# Nanobody design against Colwellia FagA

A tryptophan on a helical face of the Colwellia protein FagA lies at the heart of this binding site, with leucines, polar side chains and an arginine around it. The binder is a 115-residue nanobody (VHH), numbered sequentially rather than by an antibody scheme. Each mutant carries one edit to the working design, the best design up to that point. All structures and binding effects here are computed and would need confirming by experiment.

Target sequence, possibly a single domain: MYDNENHLQWGLCVIFTYFEIQTTAINSVRQKVRYAEDEDNPQLLSFWLMAEQTLFTASDINVSEDARWQLYQGQFRLLLDAICDNLLSEHWRQLCLDNIYRPLTDLNRISQCEASKKRLRHLWLELNITSQYFHC

Starting nanobody: QVQLVESGGGLVQAGGSLRLSCAASGFTISNMDGYWYRQAPGKEREWVAAIFVMMNDTEYADSVKGRFTISRDNAKNTVYLQMNSLKPEDTAVYYCYVFKRRSYWGQGTQVTVSA

Folding the sequences together gives this model.
């Protein structure tokens, strides 16, 4: 089926604008998670992870194994950075620790070769180093 | 009482073998990752080996790879470190560490390898 050039350009423009709006919103949520800016909201972490998946599913890159790896690794990194931030409350850091196993589970599901398994083992080791500074 | 207790250390000649045990009581380790660390006198504690429950996999420090094996027995609630081809530079206090949401350290067991 053939679409003329005006329909294709118009569709791409709408899609691009939608992604820009979604990217701005997700950055705000990431900031709230990273810096505990809404720590009285127990659903914030679940909302964030759902929003990350929704944005990824709507993108053209959602079928790439590397893009899926980068998505989950980014979630892991954000949570680990919050866990390590001694300026944040122990309560919030513990909630981040409880949720860091979600991106690790997703990484385990998609890590099928030795190279990706080695990358994942190193992420687990990084978490272990961080956990030694939790004494509760 | 919650505790993690290492055993199996001792004096051994270079080239020998030891098996360290790390038994948990008061909690279950079957869903927790297991780790061995060691600290030689005057040195910082260093990681030796890990066993990852979710990955069903292991990893080792380069200095012990091929000589040491970490394993677990969930029925005995115990993590092990089999140490073969021991060298004097393996002399250290060995610590067991387990982690998921909570972390537990053992008190350590001395391993001394004589030339």
């Amino acid at each position: 089926m053939y679409d003329n050039e005006n329909h294709l350009q118009w569709g791409l423009c709408v899609i691009f604008t939608y992604f820009e709006i979604q990217t701005t919103a997700i950055n705000s949520v990431r900031q709230k998670v990273r810096y505990a800016e809404d720590e009285d909201n127990p659903q914030l972490l679940s909302f964030w992870l759902m929003a990350e998946q929704t944005l990824f599913t709507a993108s053209d890159i959602n079928v790439s194994e590397d893009a899926r790896w980068q998505l989950y690794q980014g979630q892991f990194r954000l949570l680990l950075d919050a866990i390590c931030d001694n300026l944040l409350s122990e309560h919030w850091r513990q909630l981040c620790l409880d949720n860091i196993y979600r991106p690790l589970t997703d990484l385990n599901r998609i890590s099928q070769c030795e190279a990706s398994k080695k990358r994942l083992r190193h992420l687990w080791l990084e978490l272990n180093i961080t956990s030694q500074y939790f004494h509760c | 009482q919650v505790q993690l207790v290492e055993s199996g250390g001792g004096l051994v000649q270079a080239g020998g073998s030891l098996r360290l045990s790390c038994a948990a009581s008061g909690f279950t380790i079957s869903n927790m990752d297991g780790y061995w660390y060691r600290q030689a006198p005057g040195k910082e504690r260093e990681w030796v080996a890990a066993i990852f429950v979710m990955m069903n996999d292991t990893e080792y420090a380069d200095s012990v790879k091929g000589r040491f094996t970490i394993s677990r027995d969930n029925a005995k609630n115990t993590v092990y470190l089999q140490m073969n081809s021991l060298k004097p530079e393996d002399t250290a206090v060995y610590y067991c560490y387990v982690f998921k949401r909570r972390s537990y350290w053992g008190q350590g067991t001395q391993v001394t390898v004589s030339a």

In the starting model, the binder's CDR2 gathers around the target's Trp124 and Arg121. CDR1 and framework residues cover Leu125, Asn128 and Gln132, while CDR3 reaches Leu97, Asp98, Tyr101 and Ser131.

## 1. M55Y

The M55Y change seems to hurt predicted binding badly. The binder's Met55, in CDR2, lies against the target's Lys117, Leu120, Arg121 and Trp124, and with tyrosine there the complex has no reliable pose. A rigid ring with a polar tip may not fit a space that flexible methionine can follow.

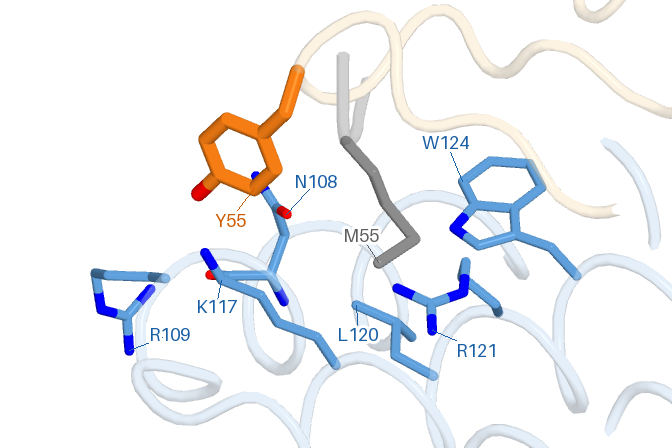
M55Y laid onto the earlier pose, with the old side chain gray, the new one orange and target residues, including Leu120, Arg121 and Trp124, blue. Throughout, dashed lines are the polar contacts of just the one model drawn; the discussion ignores those that don't recur across predictions.

## 2. F99M

Computationally, the binder carrying F99M compares very unfavorably with the working design. Phe99 in CDR3 rests on the target's Leu97, Leu127 and Ser131, whereas the mutant cannot be placed with confidence. Methionine is also hydrophobic, so greasiness alone is apparently not enough to replace the flat ring.

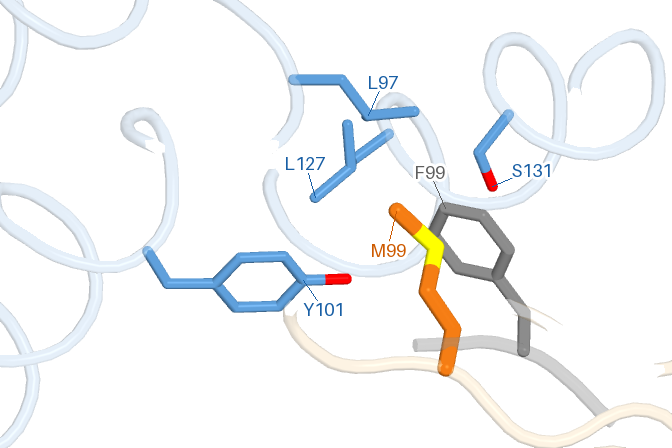
F99M with the target's Leu97, Tyr101, Leu127 and Ser131.

## 3. T58L

The T58L mutant's predicted engagement with the target fades. Either side chain at this CDR2 position only grazes the target's Arg121. Elsewhere, the binder's Asp33, Met54 and Lys100 lose their packing on the target's Trp124, Asn108 and Tyr101, respectively. The effect looks indirect, perhaps because β-branched threonine supports the local backbone better.

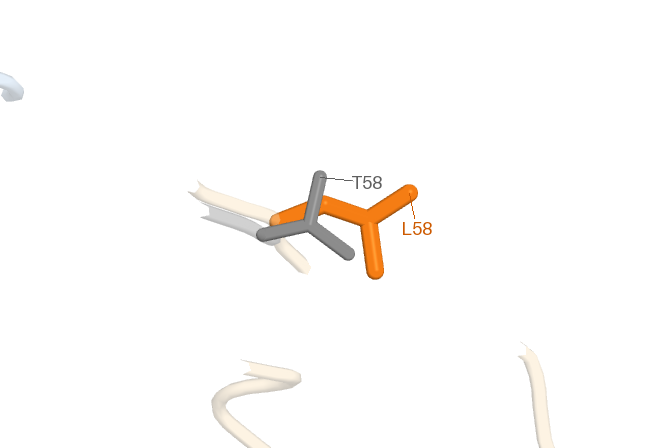
T58L, with no target residue near enough to be drawn.

## 4. K100R

If K100R is made, binding is predicted to be better. Both residues at this CDR3 position lie against the target's Tyr101 and hydrogen-bond to it through their backbone. The binder's Met54 even loses a backbone hydrogen bond to the target's Asn108, so the contacts do not explain the gain. K100R joins the working design.

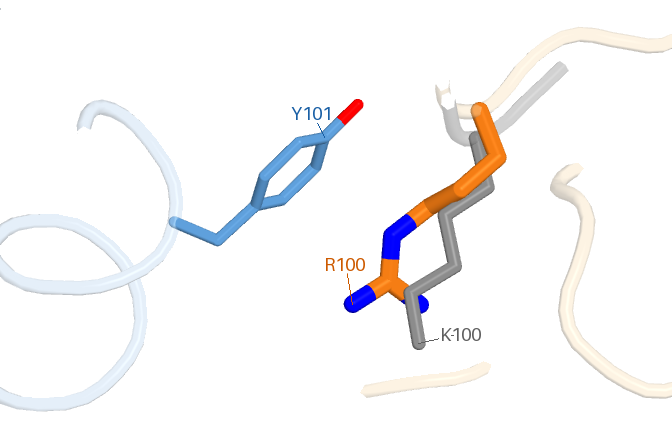
K100R beside the target's Tyr101.

## 5. F52L

Against the target, the F52L mutant is predicted to perform far worse than the working design. Phe52 in CDR2 spans the target's Arg121, Trp124 and Leu125, and no dependable pose emerges with leucine. A broad aromatic face probably covers this central patch in a way the smaller side chain cannot.

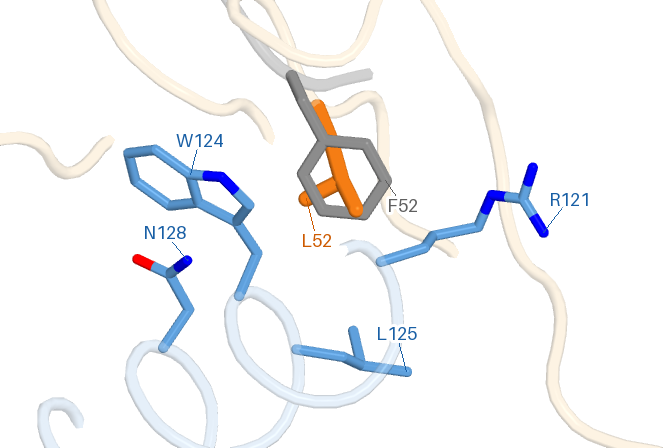
F52L with the target's Arg121, Trp124, Leu125 and Asn128.

## 6. M54L

With M54L, the binder is expected to hold the target more loosely. In the working design, Met54 in CDR2 stretches across the target's Tyr101, Leu104, Thr105, Asn108 and Trp124. Leucine keeps only Trp124, and the binder's neighboring Met55 slips off the target's Lys117. The shorter, branched side chain seems to lack the reach.

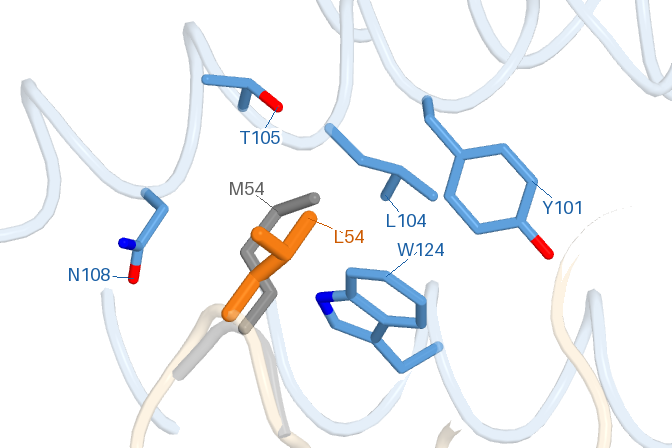
M54L with the target's Tyr101, Leu104, Thr105, Asn108 and Trp124.

## 7. M55I

The M55I change seems to help predicted binding. Isoleucine keeps methionine's contacts with the target's Leu120 and Trp124, and trades Lys117 and Arg121 for Asn108. The binder's Asp33 gains a hydrogen bond to Trp124, although its Met54 leaves the target's Leu104 and Thr105, and its Phe99 leaves Leu127. A compact aliphatic group may sit more snugly here than methionine or tyrosine. M55I is carried forward.

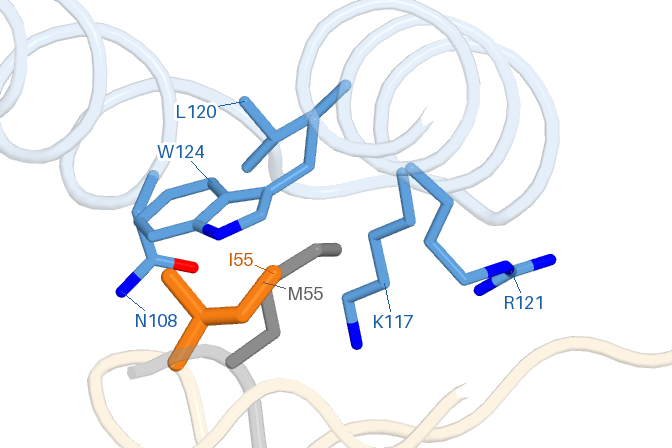
M55I with the target's Asn108, Lys117, Leu120, Arg121 and Trp124.

## 8. Y35L

Computationally, the binder carrying Y35L compares favorably with the working design. Tyr35 in CDR1 touches the target's Leu125 and Asn128, while leucine touches only Asn128. Around it, the binder's Asp33, Trp47 and Ile55 gain packing on the target's Asn128, Ile129 and Arg121, respectively.

There are losses too: the Asp33 hydrogen bond to Trp124, and the packing of the binder's Tyr37 on Gln132 and Glu59 on Arg121. The smaller residue may let its neighbors settle more comfortably on the helix. The working design now carries Y35L/M55I/K100R.

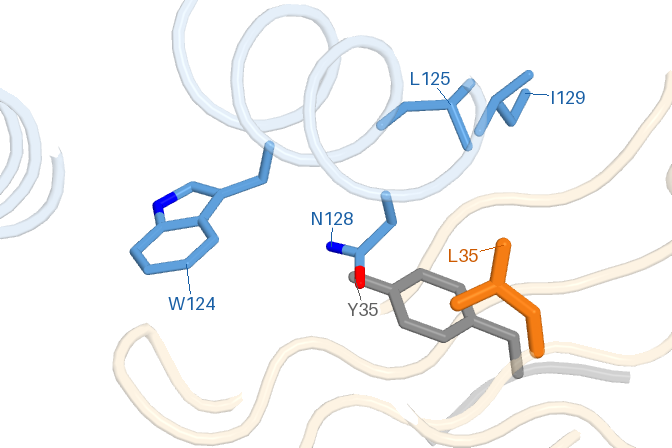
Y35L with the target's Trp124, Leu125, Asn128 and Ile129.

## 9. F99P

The F99P mutant's predicted engagement with the target fades sharply. The binder's Phe99 now sits on the target's Leu97, Ser131 and Phe134, and proline exchanges that patch for Asn128. The adjacent Arg100 loses both its backbone hydrogen bond and its packing with the target's Tyr101. A new bond from the binder's Ser103 to the Ser131 backbone does not make up for this. Proline probably reshapes CDR3 as well as removing the ring.

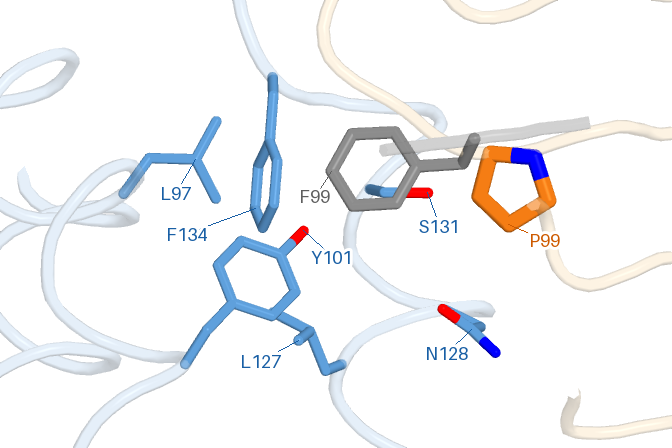
F99P with target residues including Leu97, Tyr101, Asn128, Ser131 and Phe134.

## 10. I55L

If I55L is made, predicted binding is comparable. Leucine meets the same target residues as isoleucine, namely Asn108, Leu120, Arg121 and Trp124, and the binder's Asp33 regains its hydrogen bond to Trp124. Size and hydrophobicity appear to matter more here than where the chain branches. Ile55 stays.

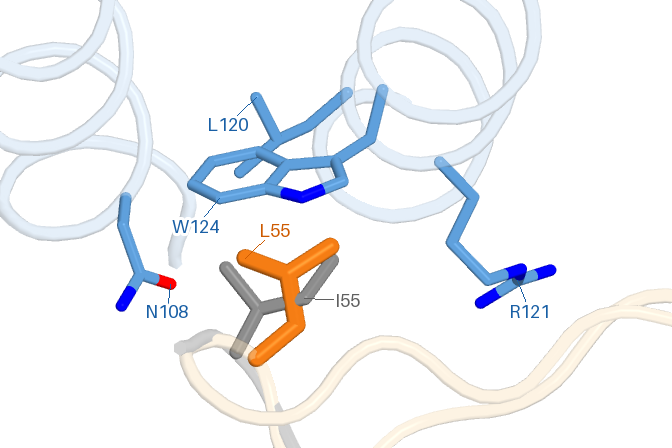
I55L with the target's Asn108, Leu120, Arg121 and Trp124.

## 11. F99T

Against the target, the F99T mutant is predicted to perform on par with the working design. Threonine gives up the target's Leu97 and Phe134, but packs against Asn128 and hydrogen-bonds to Ser131. The binder's Asp33 also bonds to Trp124, while its Ile55 loses Arg121 and its Arg100 loses the backbone bond to Tyr101. The hydroxyl, which methionine and proline lack, may compensate for the missing ring. Phe99 stays.

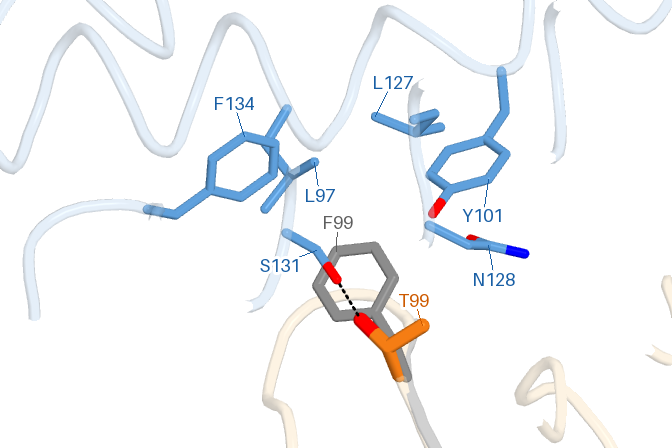
F99T with target residues including Leu97, Asn128, Ser131 and Phe134.

## 12. D57R

With D57R, the binder is expected to hold the target far more loosely. Asp57 in CDR2 forms a salt bridge with the target's Arg121. Arginine breaks that pairing and instead meets the target's Lys117 and hydrogen-bonds to Asn108.

The interface rearranges: the binder's Trp47, Glu59 and Tyr60 make new contacts with Arg121, while its Asp33 and Tyr37 lose hydrogen bonds to Asn128 and Gln132. Placing a positive charge beside a basic patch is the likely cause.

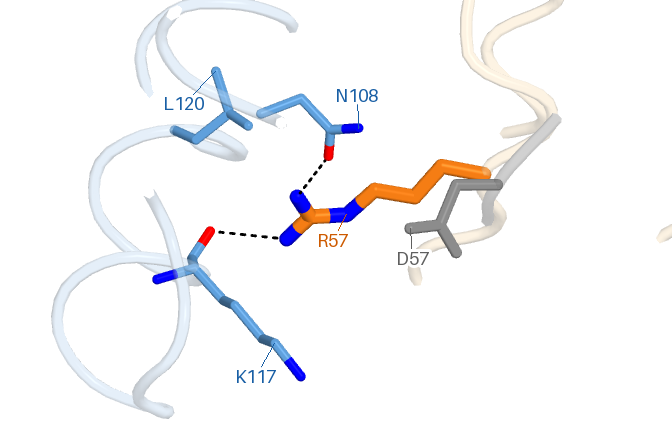
D57R, with the old binder laid onto the new pose, near the target's Asn108, Lys117 and Leu120.

## 13. F99I

The F99I change seems to hurt predicted binding greatly. Isoleucine touches the target's Asn128 and Ser131 but loses Leu97 and Phe134, and the binder's Tyr97 no longer hydrogen-bonds to Ser131. Isoleucine is β-branched like threonine but has no hydroxyl, which supports the idea that a polar bond is what lets threonine stand in for the ring.

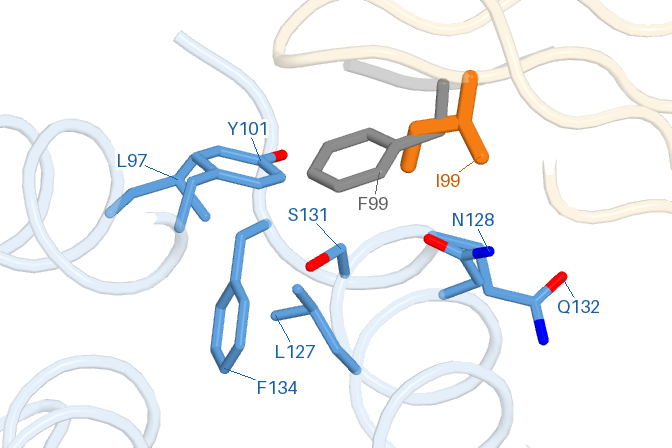
F99I with target residues including Leu97, Asn128, Ser131 and Phe134.

## 14. Y97S

Computationally, the binder carrying Y97S compares unfavorably with the working design. Tyr97 in CDR3 lies against the target's Gln132 and hydrogen-bonds to both Ser131 and the Gln132 backbone. Serine makes no lasting contact, presumably because its hydroxyl falls short. The binder's Tyr37 also loses its bond to Gln132 and its Arg100 its packing on Tyr101, although Phe99 picks up the target's Asn128.

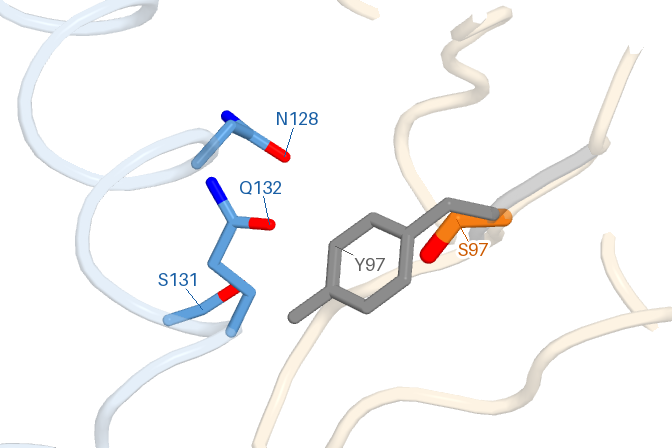
Y97S with the target's Asn128, Ser131 and Gln132.

## 15. D57E

The D57E mutant's predicted engagement with the target remains steady. Glutamate preserves both the packing and the salt bridge with the target's Arg121. Taken with D57R, this suggests that the negative charge matters more than the exact length of the side chain. Asp57 stays.

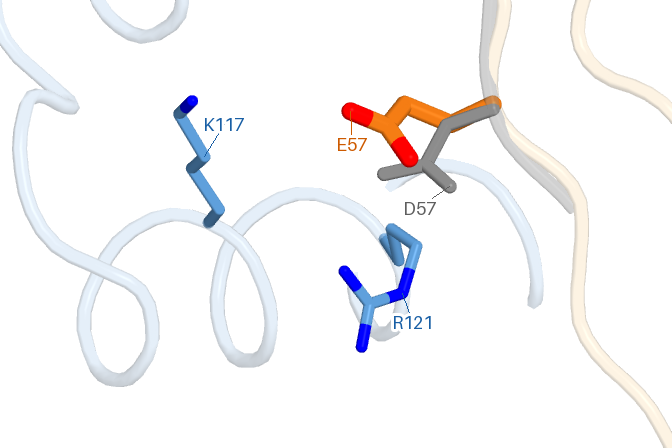
D57E with the target's Lys117 and Arg121.

## 16. R100Q

If R100Q is made, predicted binding is comparable. Glutamine keeps the backbone hydrogen bond to the target's Tyr101 but no longer packs against it. Neither that packing nor the positive charge appears necessary in this design. Arg100 stays.

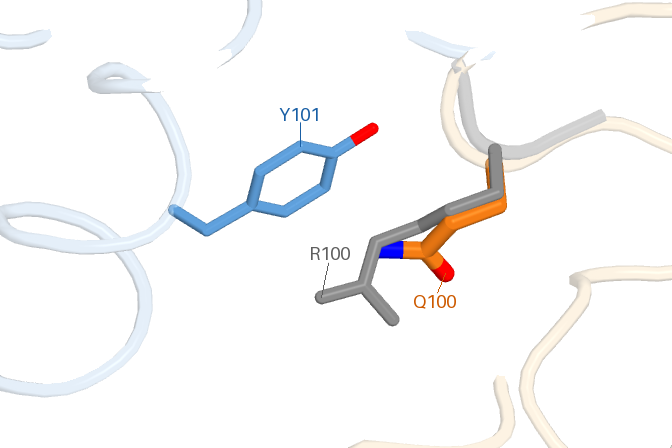
R100Q beside the target's Tyr101.

## 17. R100K

Against the target, the R100K mutant is predicted to perform on par with the working design. Like glutamine, lysine keeps the backbone bond to the target's Tyr101 and loses the packing. This edit reverses K100R at no clear cost, so arginine's earlier advantage may depend on the residues then present at binder positions 35 and 55. Arg100 stays.

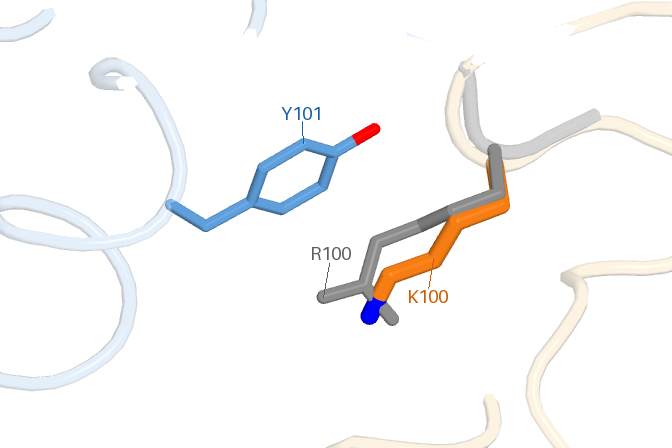
R100K beside the target's Tyr101.

## Final design

The best design overall is Y35L/M55I/K100R. It has a confidently modelled interface and is predicted to bind far better than the starting nanobody.

Final sequence: QVQLVESGGGLVQAGGSLRLSCAASGFTISNMDGLWYRQAPGKEREWVAAIFVMINDTEYADSVKGRFTISRDNAKNTVYLQMNSLKPEDTAVYYCYVFRRRSYWGQGTQVTVSA

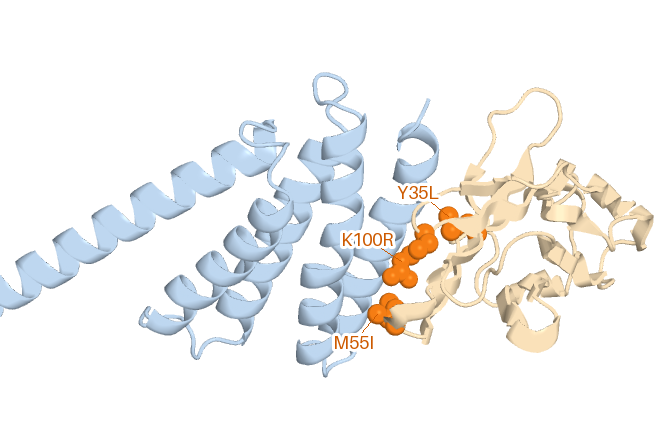
The final complex, with FagA pale blue, the nanobody pale orange and the side chains changed by Y35L/M55I/K100R as orange spheres.

## What FagA wants from a binder

Around the target's Trp124, the predictions favor a closely fitted hydrophobic CDR2: phenylalanine at binder position 52, methionine at 54, and isoleucine or leucine at 55. The target's Arg121 calls for an acidic partner, either aspartate or glutamate, at 57. Near the target's Asn128, leucine does better than tyrosine at binder position 35.

In CDR3, the predictions favor tyrosine at 97, long enough to bond with the target's Ser131 and Gln132. Position 99 does well with phenylalanine on the target's Leu97 and Phe134, or with threonine bonded to Ser131. Position 100 accepts arginine, lysine or glutamine in the final setting. The binder's Glu59 and Arg101 form salt bridges with the target's Arg121 and Asp98, and framework residues Tyr37, Trp47 and Trp105 add contacts, but no mutant tests these five.

The predictions argue against leucine at binder positions 52, 54 and 58, tyrosine at 55, arginine at 57, serine at 97, and methionine, proline or isoleucine at 99.